Researcher: The target is a DUF4351 domain-containing protein from Polyangiaceae bacterium, possibly just one domain of it: MNTQEIMDRFQREAELRGERRGELRGELRGELRGRRNTILHLLRRKFGELPPNIAARIQAANADMLEKLEDKLLFASSLDEVFAP

The starting antibody Fv, numbered sequentially along each chain, is: VH: EVQLQESGPSLVKPSQTLSLTCSVTGDSVTEYDWSWIRKFPGNKLEYMGYIRIDGSTYYHPSLKSRISITRDTSKNQYYLQLNSVTTEDTATYYCASFGMDVWGAGTTVTVSS VL: DIVLTQSPATLSVTPGDSVSLSCRASQSVLSSLHWYQQKSHESPRLLIKYATLLQSGIPSRFSGSGSGTDFTLSINSVETEDFGMYFCQQAKSRPQTFGGGTKLEIK

Co-folded model of the target and the binder:
Amino acid sequence: MNTQEIMDRFQREAELRGERRGELRGELRGELRGRRNTILHLLRRKFGELPPNIAARIQAANADMLEKLEDKLLFASSLDEVFAP
Amino acid sequence: EVQLQESGPSLVKPSQTLSLTCSVTGDSVTEYDWSWIRKFPGNKLEYMGYIRIDGSTYYHPSLKSRISITRDTSKNQYYLQLNSVTTEDTATYYCASFGMDVWGAGTTVTVSS
Amino acid sequence: DIVLTQSPATLSVTPGDSVSLSCRASQSVLSSLHWYQQKSHESPRLLIKYATLLQSGIPSRFSGSGSGTDFTLSINSVETEDFGMYFCQQAKSRPQTFGGGTKLEIK
Repeated sequence: MNTQEIMDRFQREAELRGERRGELRGELRGELRGRRNTILHLLRRKFGELPPNIAARIQAANADMLEKLEDKLLFASSLDEVFAP
Repeated sequence: EVQLQESGPSLVKPSQTLSLTCSVTGDSVTEYDWSWIRKFPGNKLEYMGYIRIDGSTYYHPSLKSRISITRDTSKNQYYLQLNSVTTEDTATYYCASFGMDVWGAGTTVTVSS
Repeated sequence: DIVLTQSPATLSVTPGDSVSLSCRASQSVLSSLHWYQQKSHESPRLLIKYATLLQSGIPSRFSGSGSGTDFTLSINSVETEDFGMYFCQQAKSRPQTFGGGTKLEIK
């Protein structure tokens, strides 16, 4: 195998890894969107119409924030409790 | 659209148990947290307690020894039970969503001998 | 329990007047303060949530302000359908509590 063939092989392998990472990134983004929508749905059922700034915070929430919200949702008696540290 | 309607007796004797039903239409009783509120003569409102989507409850501390809130998924209803009533329990009773954006029409209960 | 004090107890006005109703909390409720209207022989109707959030279907002449302990419901140009009782309610701490109400009546 000559130098050019080795370089071509590395390039093809890097492209496949990039494609795989793109698919995983898409799956993670879809998971976050689904969790955000579920949390919004549950909060609206419990507390009624949400303040726009609260809805926006949830739509921008990362995985760590979503986990905290999920842990508090059932027993919280106010939106302040949901977002409390 | 969720709708609520209270039903039960309008007259209860002292020392008896007051039992009220809230019929839920437009969605499942298991999808929301549900409250009972009462309004005394003289326009004083009291939040009595609520039932959560998992069936757990919270009761006002002054009522905790006498109150029970339950639900029946098959009938799509939730219930108020208030034991050992006195004339001071005379009020209009409302069922409402926990967020209190949906209310029943209310039912007036008089406690009298 | 958090006590909510509403004032005045009664407010007599002519249609077209602009009015403000006060609700004062015994300790901070942050913005977890809600306003209800109740007309004779009706159930309460939610007007404002979280001090300032006007509910769907409520006329824009209603507005809410305040945070912490001092809250105001304002009605710009009262209409004849607005007469009745107004209650504030806190949902910051259990048990949730209501104010004693303000009666808005025709002068």

Modeller: The structures and binding effects here may be plausible, but all are computed rather than measured.

Researcher: What happens with heavy-chain D54N+G99F and light-chain V29F together?

Modeller: Predicted affinity decreases sharply, and the mutant has no reliable pose. In the starting design, heavy-chain Asp54 rests against target Leu74, and heavy-chain Gly99 makes a backbone-to-backbone hydrogen bond with target Lys46. Light-chain Val29 has no steady target contact. A bulky ring could crowd that close backbone approach, but the replacements cannot be judged separately. The start remains the working design.

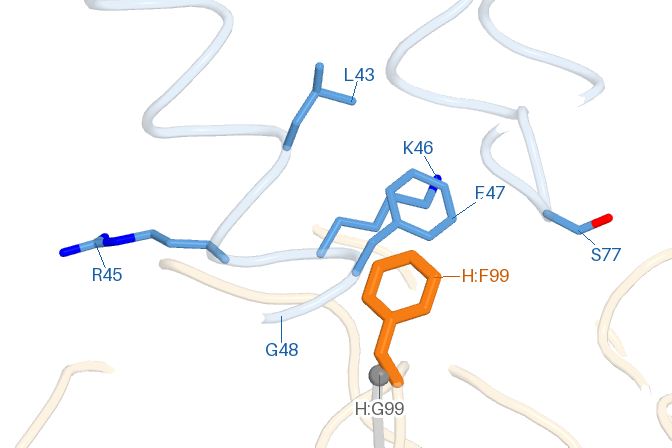
Heavy-chain G99F laid onto the earlier pose near target Arg45, Lys46 and Phe47, with the old side chain gray, the new one orange and target residues blue. Each close-up shows one of several predicted models, with close polar atoms joined by dashes; a bond that most other predictions lack is treated as absent in the text.

Researcher: And heavy-chain F98G with light-chain L53T+Q96Y?

Modeller: The predicted effect is strongly negative, with no dependable placement. Heavy-chain Phe98, in CDR-H3, lies against target Lys46, Phe47 and Ser77, and glycine has no side chain to fill that space. Light-chain Leu53, in CDR-L2, covers target Glu49 and Pro51, while light-chain Gln96 makes no lasting contact. Lost nonpolar packing at either site is a plausible cause.

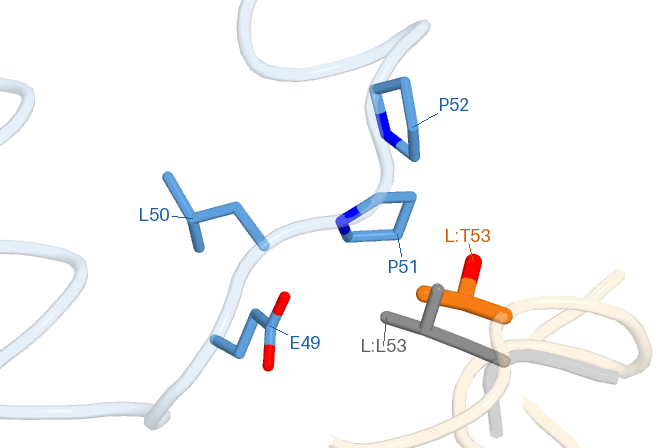
Light-chain L53T beside target Glu49, Leu50, Pro51 and Pro52.

Researcher: How about heavy-chain E31D+R52K with light-chain L53T?

Modeller: These are expected to hurt badly, and the pose is again uncertain. Heavy-chain Glu31 packs against target Arg45 and forms a salt bridge with it, and heavy-chain Arg52 leans on target Leu74 and Phe75. Both replacements keep the charge, but aspartate has less reach and lysine lacks arginine's flat tip. The light-chain threonine is present too, so it could account for the loss instead.

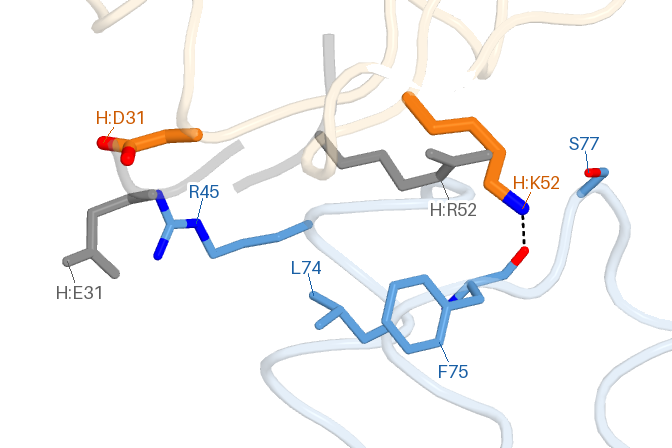
Heavy-chain R52K and E31D with target Arg45, Leu74, Phe75 and Ser77.

Researcher: What does heavy-chain D33G do alone?

Modeller: It brings a large decrease in predicted affinity, leaving no trustworthy pose. Heavy-chain Asp33, in CDR-H1, touches target Lys46 and pairs with its positive charge. Glycine removes both interactions and may loosen the loop. Since nothing else changes, the aspartate itself appears important, and it stays.

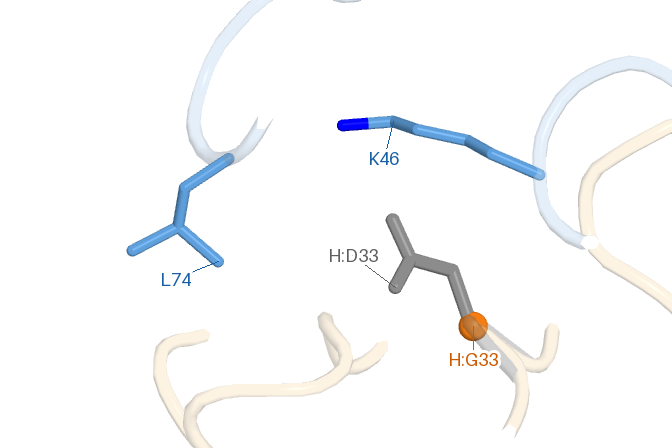
Heavy-chain D33G laid onto the earlier pose near target Lys46 and Leu74.

Researcher: What about light-chain L53F?

Modeller: The predicted effect is positive. Leucine packs against target Glu49 and Pro51, whereas phenylalanine also reaches target Leu50 and Pro52. Aromatic rings pack well against proline rings, so the broader side chain probably suits this stretch of the target. This mutant becomes the working design.

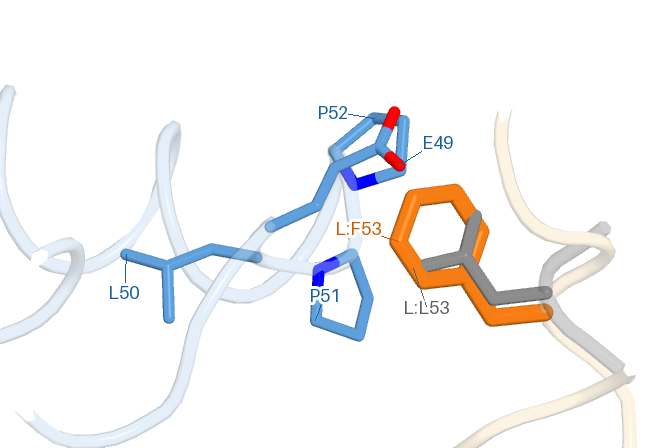
Light-chain L53F beside target Glu49, Leu50, Pro51 and Pro52.

Researcher: On that background, how does heavy-chain I53Y with light-chain S32N+R94S fare?

Modeller: Predicted affinity falls steeply, and no clear binding arrangement emerges. In the working design, heavy-chain Ile53 only grazes target Leu74, and light-chain Ser32 hydrogen-bonds to target Asp80. Light-chain Arg94 lies against target Ser77 and forms a salt bridge with target Glu81. Serine cannot replace that charge, and the larger asparagine and tyrosine might fit poorly, but the causes are entangled.

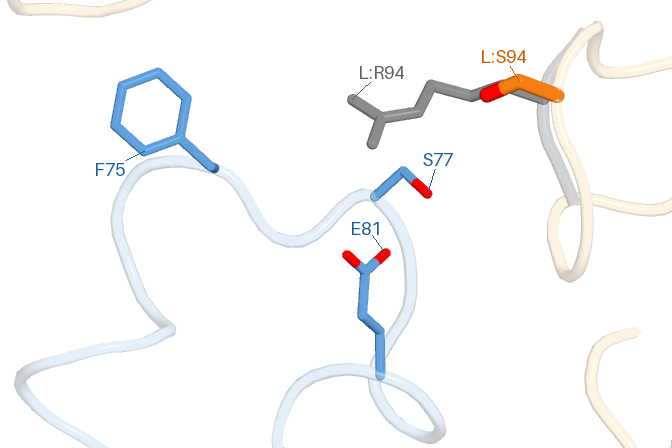
Light-chain R94S laid onto the earlier pose near target Phe75, Ser77 and Glu81.

Researcher: And heavy-chain Y32I+R52N+I53M?

Modeller: This combination is expected to hurt a great deal, and its pose is unresolved. Heavy-chain Tyr32 packs against target Arg45, and isoleucine offers no comparable flat face. Asparagine at heavy-chain 52 removes a positive charge near target Lys46, but may be too short to cover target Leu74 and Phe75 as arginine does. Methionine replaces a marginal contact with target Leu74. Lost packing may outweigh any relief from repulsion, though no replacement is isolated.

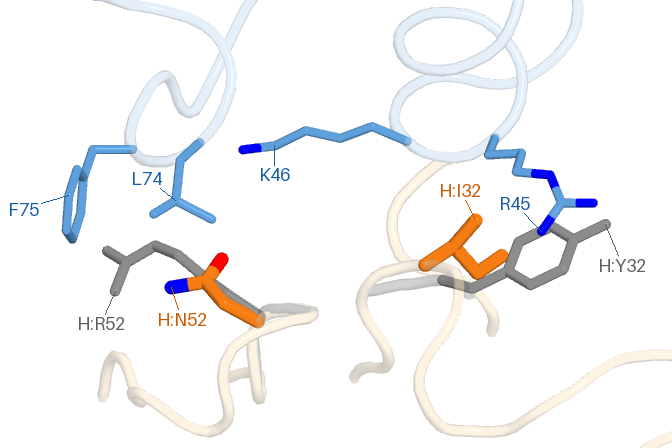
Heavy-chain R52N and Y32I laid onto the earlier pose near target Arg45, Lys46, Leu74 and Phe75.

Researcher: What comes of light-chain Q55L+A91S+K92I?

Modeller: Predicted affinity increases. Light-chain 55 just brushes target Glu49 before and after, and light-chain 92 remains in slight contact around target Ser78 and Asp80. Light-chain Ala91 scarcely meets the target, but Ser91 hydrogen-bonds through its backbone to target Ser77.

The neighbors adjust too. Light-chain Ser31 gains backbone and side-chain hydrogen bonds to target Asp80, and light-chain Ser32 gains a bond to target Ser78, while light-chain Arg94 stops packing on target Ser77. The benefit may come from the loops settling against this polar patch. All three replacements enter the working design and share the credit.

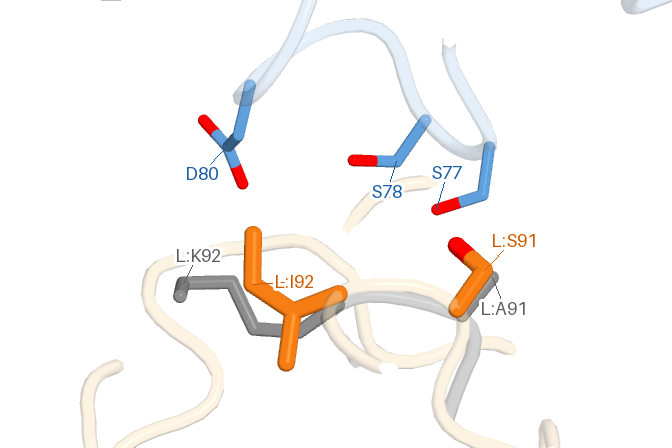
Light-chain K92I and A91S with target Ser77, Ser78 and Asp80.

Researcher: What if leucine returns, with light-chain F53L?

Modeller: The predicted effect is negative, and large. Phenylalanine spans target Glu49 through Pro52, but leucine now contacts only Glu49. The new hydrogen bonds from light-chain Ser31 and Ser32 also disappear. Light-chain Arg94 gains packing and a hydrogen bond at target Ser77, plus a salt bridge to target Glu81, evidently without compensating. The ring may help position the light chain as a whole, and it is retained.

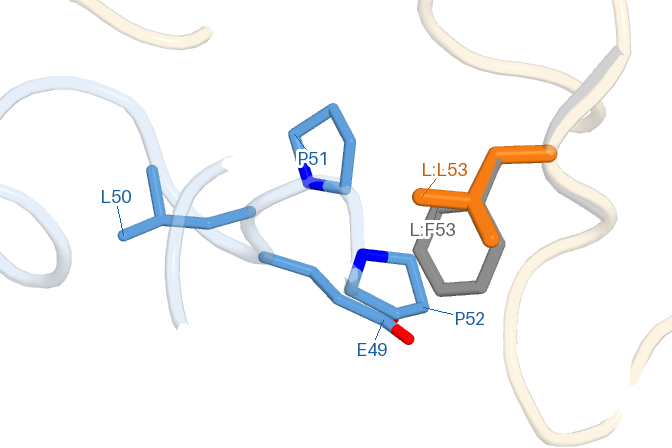
Light-chain F53L near target Glu49, Leu50, Pro51 and Pro52, with the old binder laid onto the new pose.

Researcher: How does heavy-chain Y32S+G99A with light-chain Y50M turn out?

Modeller: It is expected to hurt severely, and the antibody cannot be placed with confidence. Serine removes the heavy-chain ring beside target Arg45, and alanine adds a methyl where heavy-chain Gly99 meets the backbone of target Lys46. Light-chain Tyr50 both packs against target Leu79 and hydrogen-bonds to its backbone, and methionine lacks the hydroxyl for that double role. Any of these could be responsible.

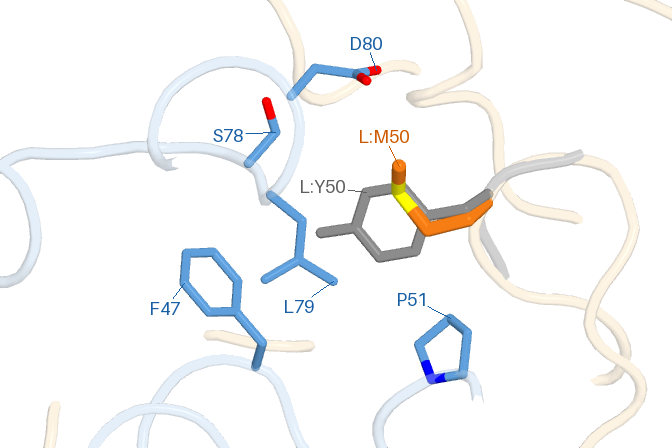
Light-chain Y50M laid onto the earlier pose near target Phe47, Pro51, Leu79 and Asp80.

Researcher: And heavy-chain T30I?

Modeller: Predicted affinity is essentially unchanged. Neither threonine nor isoleucine at this CDR-H1 position has a steady target contact, which probably explains why trading a hydroxyl for more hydrocarbon matters so little. The working design keeps threonine.

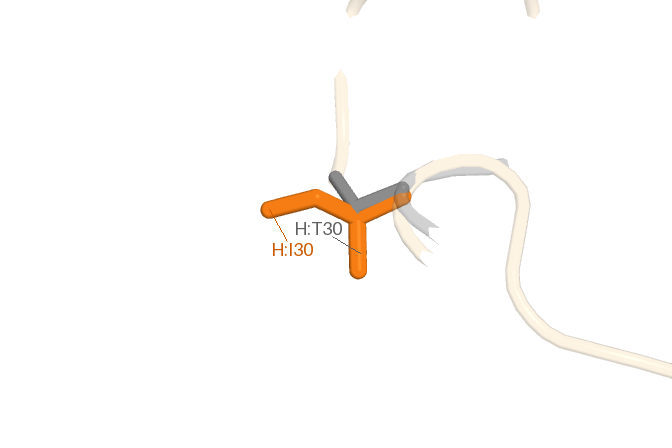
Heavy-chain T30I, with no target residue close enough to be drawn.

Researcher: What about heavy-chain R52P with light-chain Y50D+F53E?

Modeller: A steep decrease in affinity is predicted, with no settled pose. Proline removes the long heavy-chain side chain over target Leu74 and Phe75 and constrains the backbone. The light chain trades the rings against target Leu79 and the Pro51 region for acids, close to target Glu49 and Asp80. Lost packing, repulsion and loop distortion could all contribute.

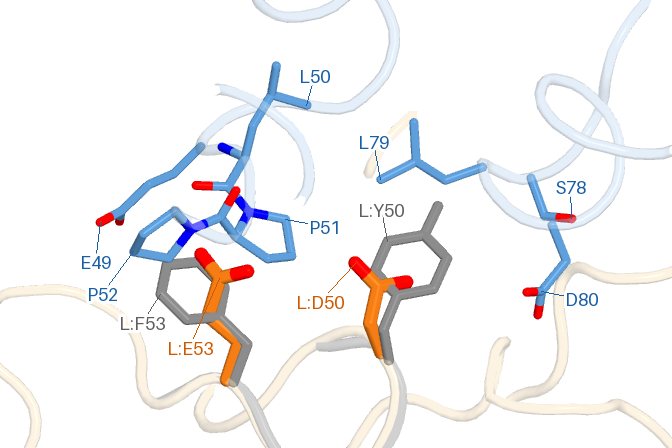
Light-chain Y50D and F53E laid onto the earlier pose near target Glu49, Pro51, Pro52, Leu79 and Asp80.

Researcher: What does heavy-chain Y32R do?

Modeller: It is expected to hurt. Arginine still packs against target Arg45, as tyrosine does, but puts like charges together. Heavy-chain Glu31 loses its salt bridge to that target arginine and gains a backbone hydrogen bond instead. Farther away, light-chain Ser31 and Ser32 lose hydrogen bonds to target Asp80 and Ser78 respectively, while light-chain Arg94 regains packing on target Ser77. The neutral ring seems the better neighbor for Arg45, so tyrosine stays.

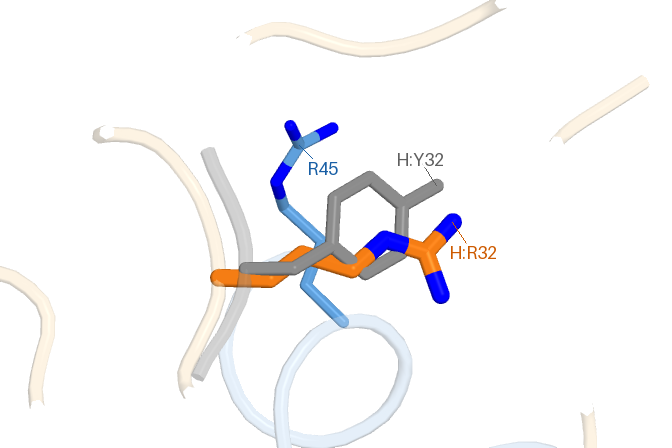
Heavy-chain Y32R beside target Arg45.

Researcher: And light-chain F53T by itself?

Modeller: The predicted effect is heavily negative, and no credible pose remains. Threonine is small, branched and partly polar, so it probably cannot cover target Glu49 through Pro52 as phenylalanine does. This suggests it also contributes to the losses in the earlier L53T mutants, although it does not clear their other replacements.

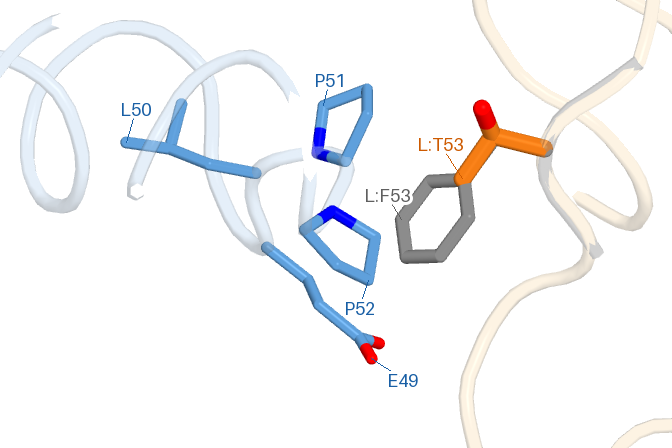
Light-chain F53T laid onto the earlier pose near target Glu49, Leu50, Pro51 and Pro52.

Researcher: What happens with heavy-chain M100G?

Modeller: This replacement is expected to help. Neither methionine nor glycine here contacts the target steadily, but the adjacent heavy-chain Asp101 now packs against target Gly48 and hydrogen-bonds to the backbone of target Glu49. That also brings it near the like charge of Glu49, apparently at a tolerable cost. Glycine may give CDR-H3 the room or flexibility to make this approach, and it joins the working design.

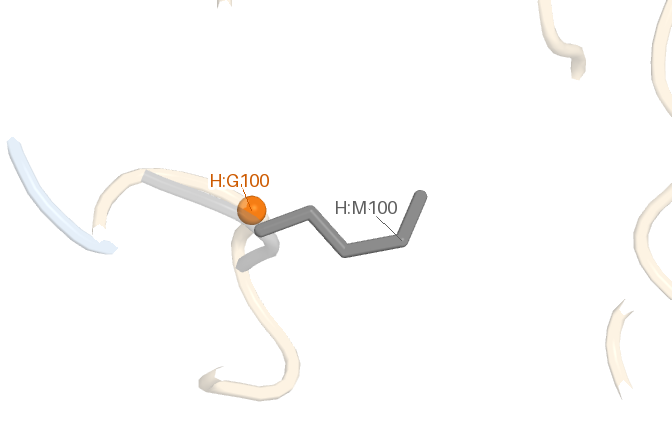
Heavy-chain M100G, with no target residue close enough to be drawn.

Researcher: Which design is best overall?

Modeller: The one carrying heavy-chain M100G and light-chain L53F+Q55L+A91S+K92I. Its predicted affinity is far higher than that of the start, and its interface is modelled with confidence.

Its sequence is: VH: EVQLQESGPSLVKPSQTLSLTCSVTGDSVTEYDWSWIRKFPGNKLEYMGYIRIDGSTYYHPSLKSRISITRDTSKNQYYLQLNSVTTEDTATYYCASFGGDVWGAGTTVTVSS VL: DIVLTQSPATLSVTPGDSVSLSCRASQSVLSSLHWYQQKSHESPRLLIKYATFLLSGIPSRFSGSGSGTDFTLSINSVETEDFGMYFCQQSISRPQTFGGGTKLEIK

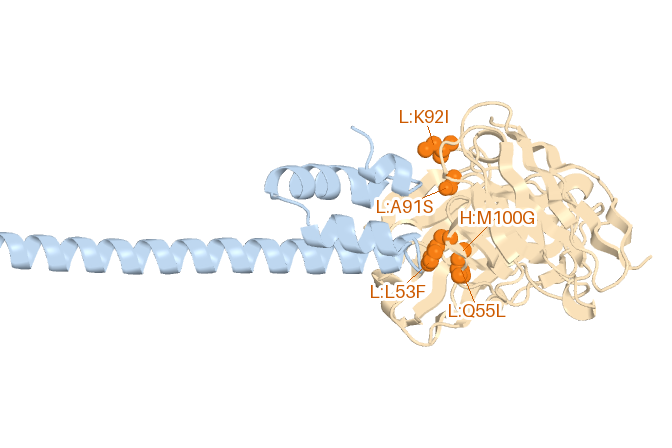
The whole final complex, with the target pale blue, the binder pale orange and side chains that differ from the start as orange spheres.

Researcher: So what does this target want from a binder?

Modeller: Around target Arg45 and Lys46, the predictions favor acids and a neutral ring: heavy-chain Asp27, Glu31 and Tyr32 for the arginine, and heavy-chain Asp33 for the lysine. Over target Glu49 through Pro52, they favor a broad aromatic, light-chain Phe53. Single replacements support Asp33, Tyr32 and Phe53 most directly. In CDR-H3 they favor glycine at heavy-chain 100, which seems to let its neighbor Asp101 reach the target backbone.

The remaining preferences rest on modelled contacts and combined replacements. Heavy-chain Phe98 covers target Lys46 and Phe47, with heavy-chain Gly99 allowing a close backbone pairing. Heavy-chain Arg52 lies along target Leu74 and Phe75, and light-chain Tyr50 meets target Leu79. Small polar residues, light-chain Ser31, Ser32 and Ser91, suit target Ser77, Ser78 and Asp80. Light-chain Lys49 and Ser56 add hydrogen bonds around target Glu49.

The predictions argue against removing the acid facing target Lys46, putting a positive charge against target Arg45, or shrinking the ring over the target's prolines. They also suggest caution in changing several established contacts at once.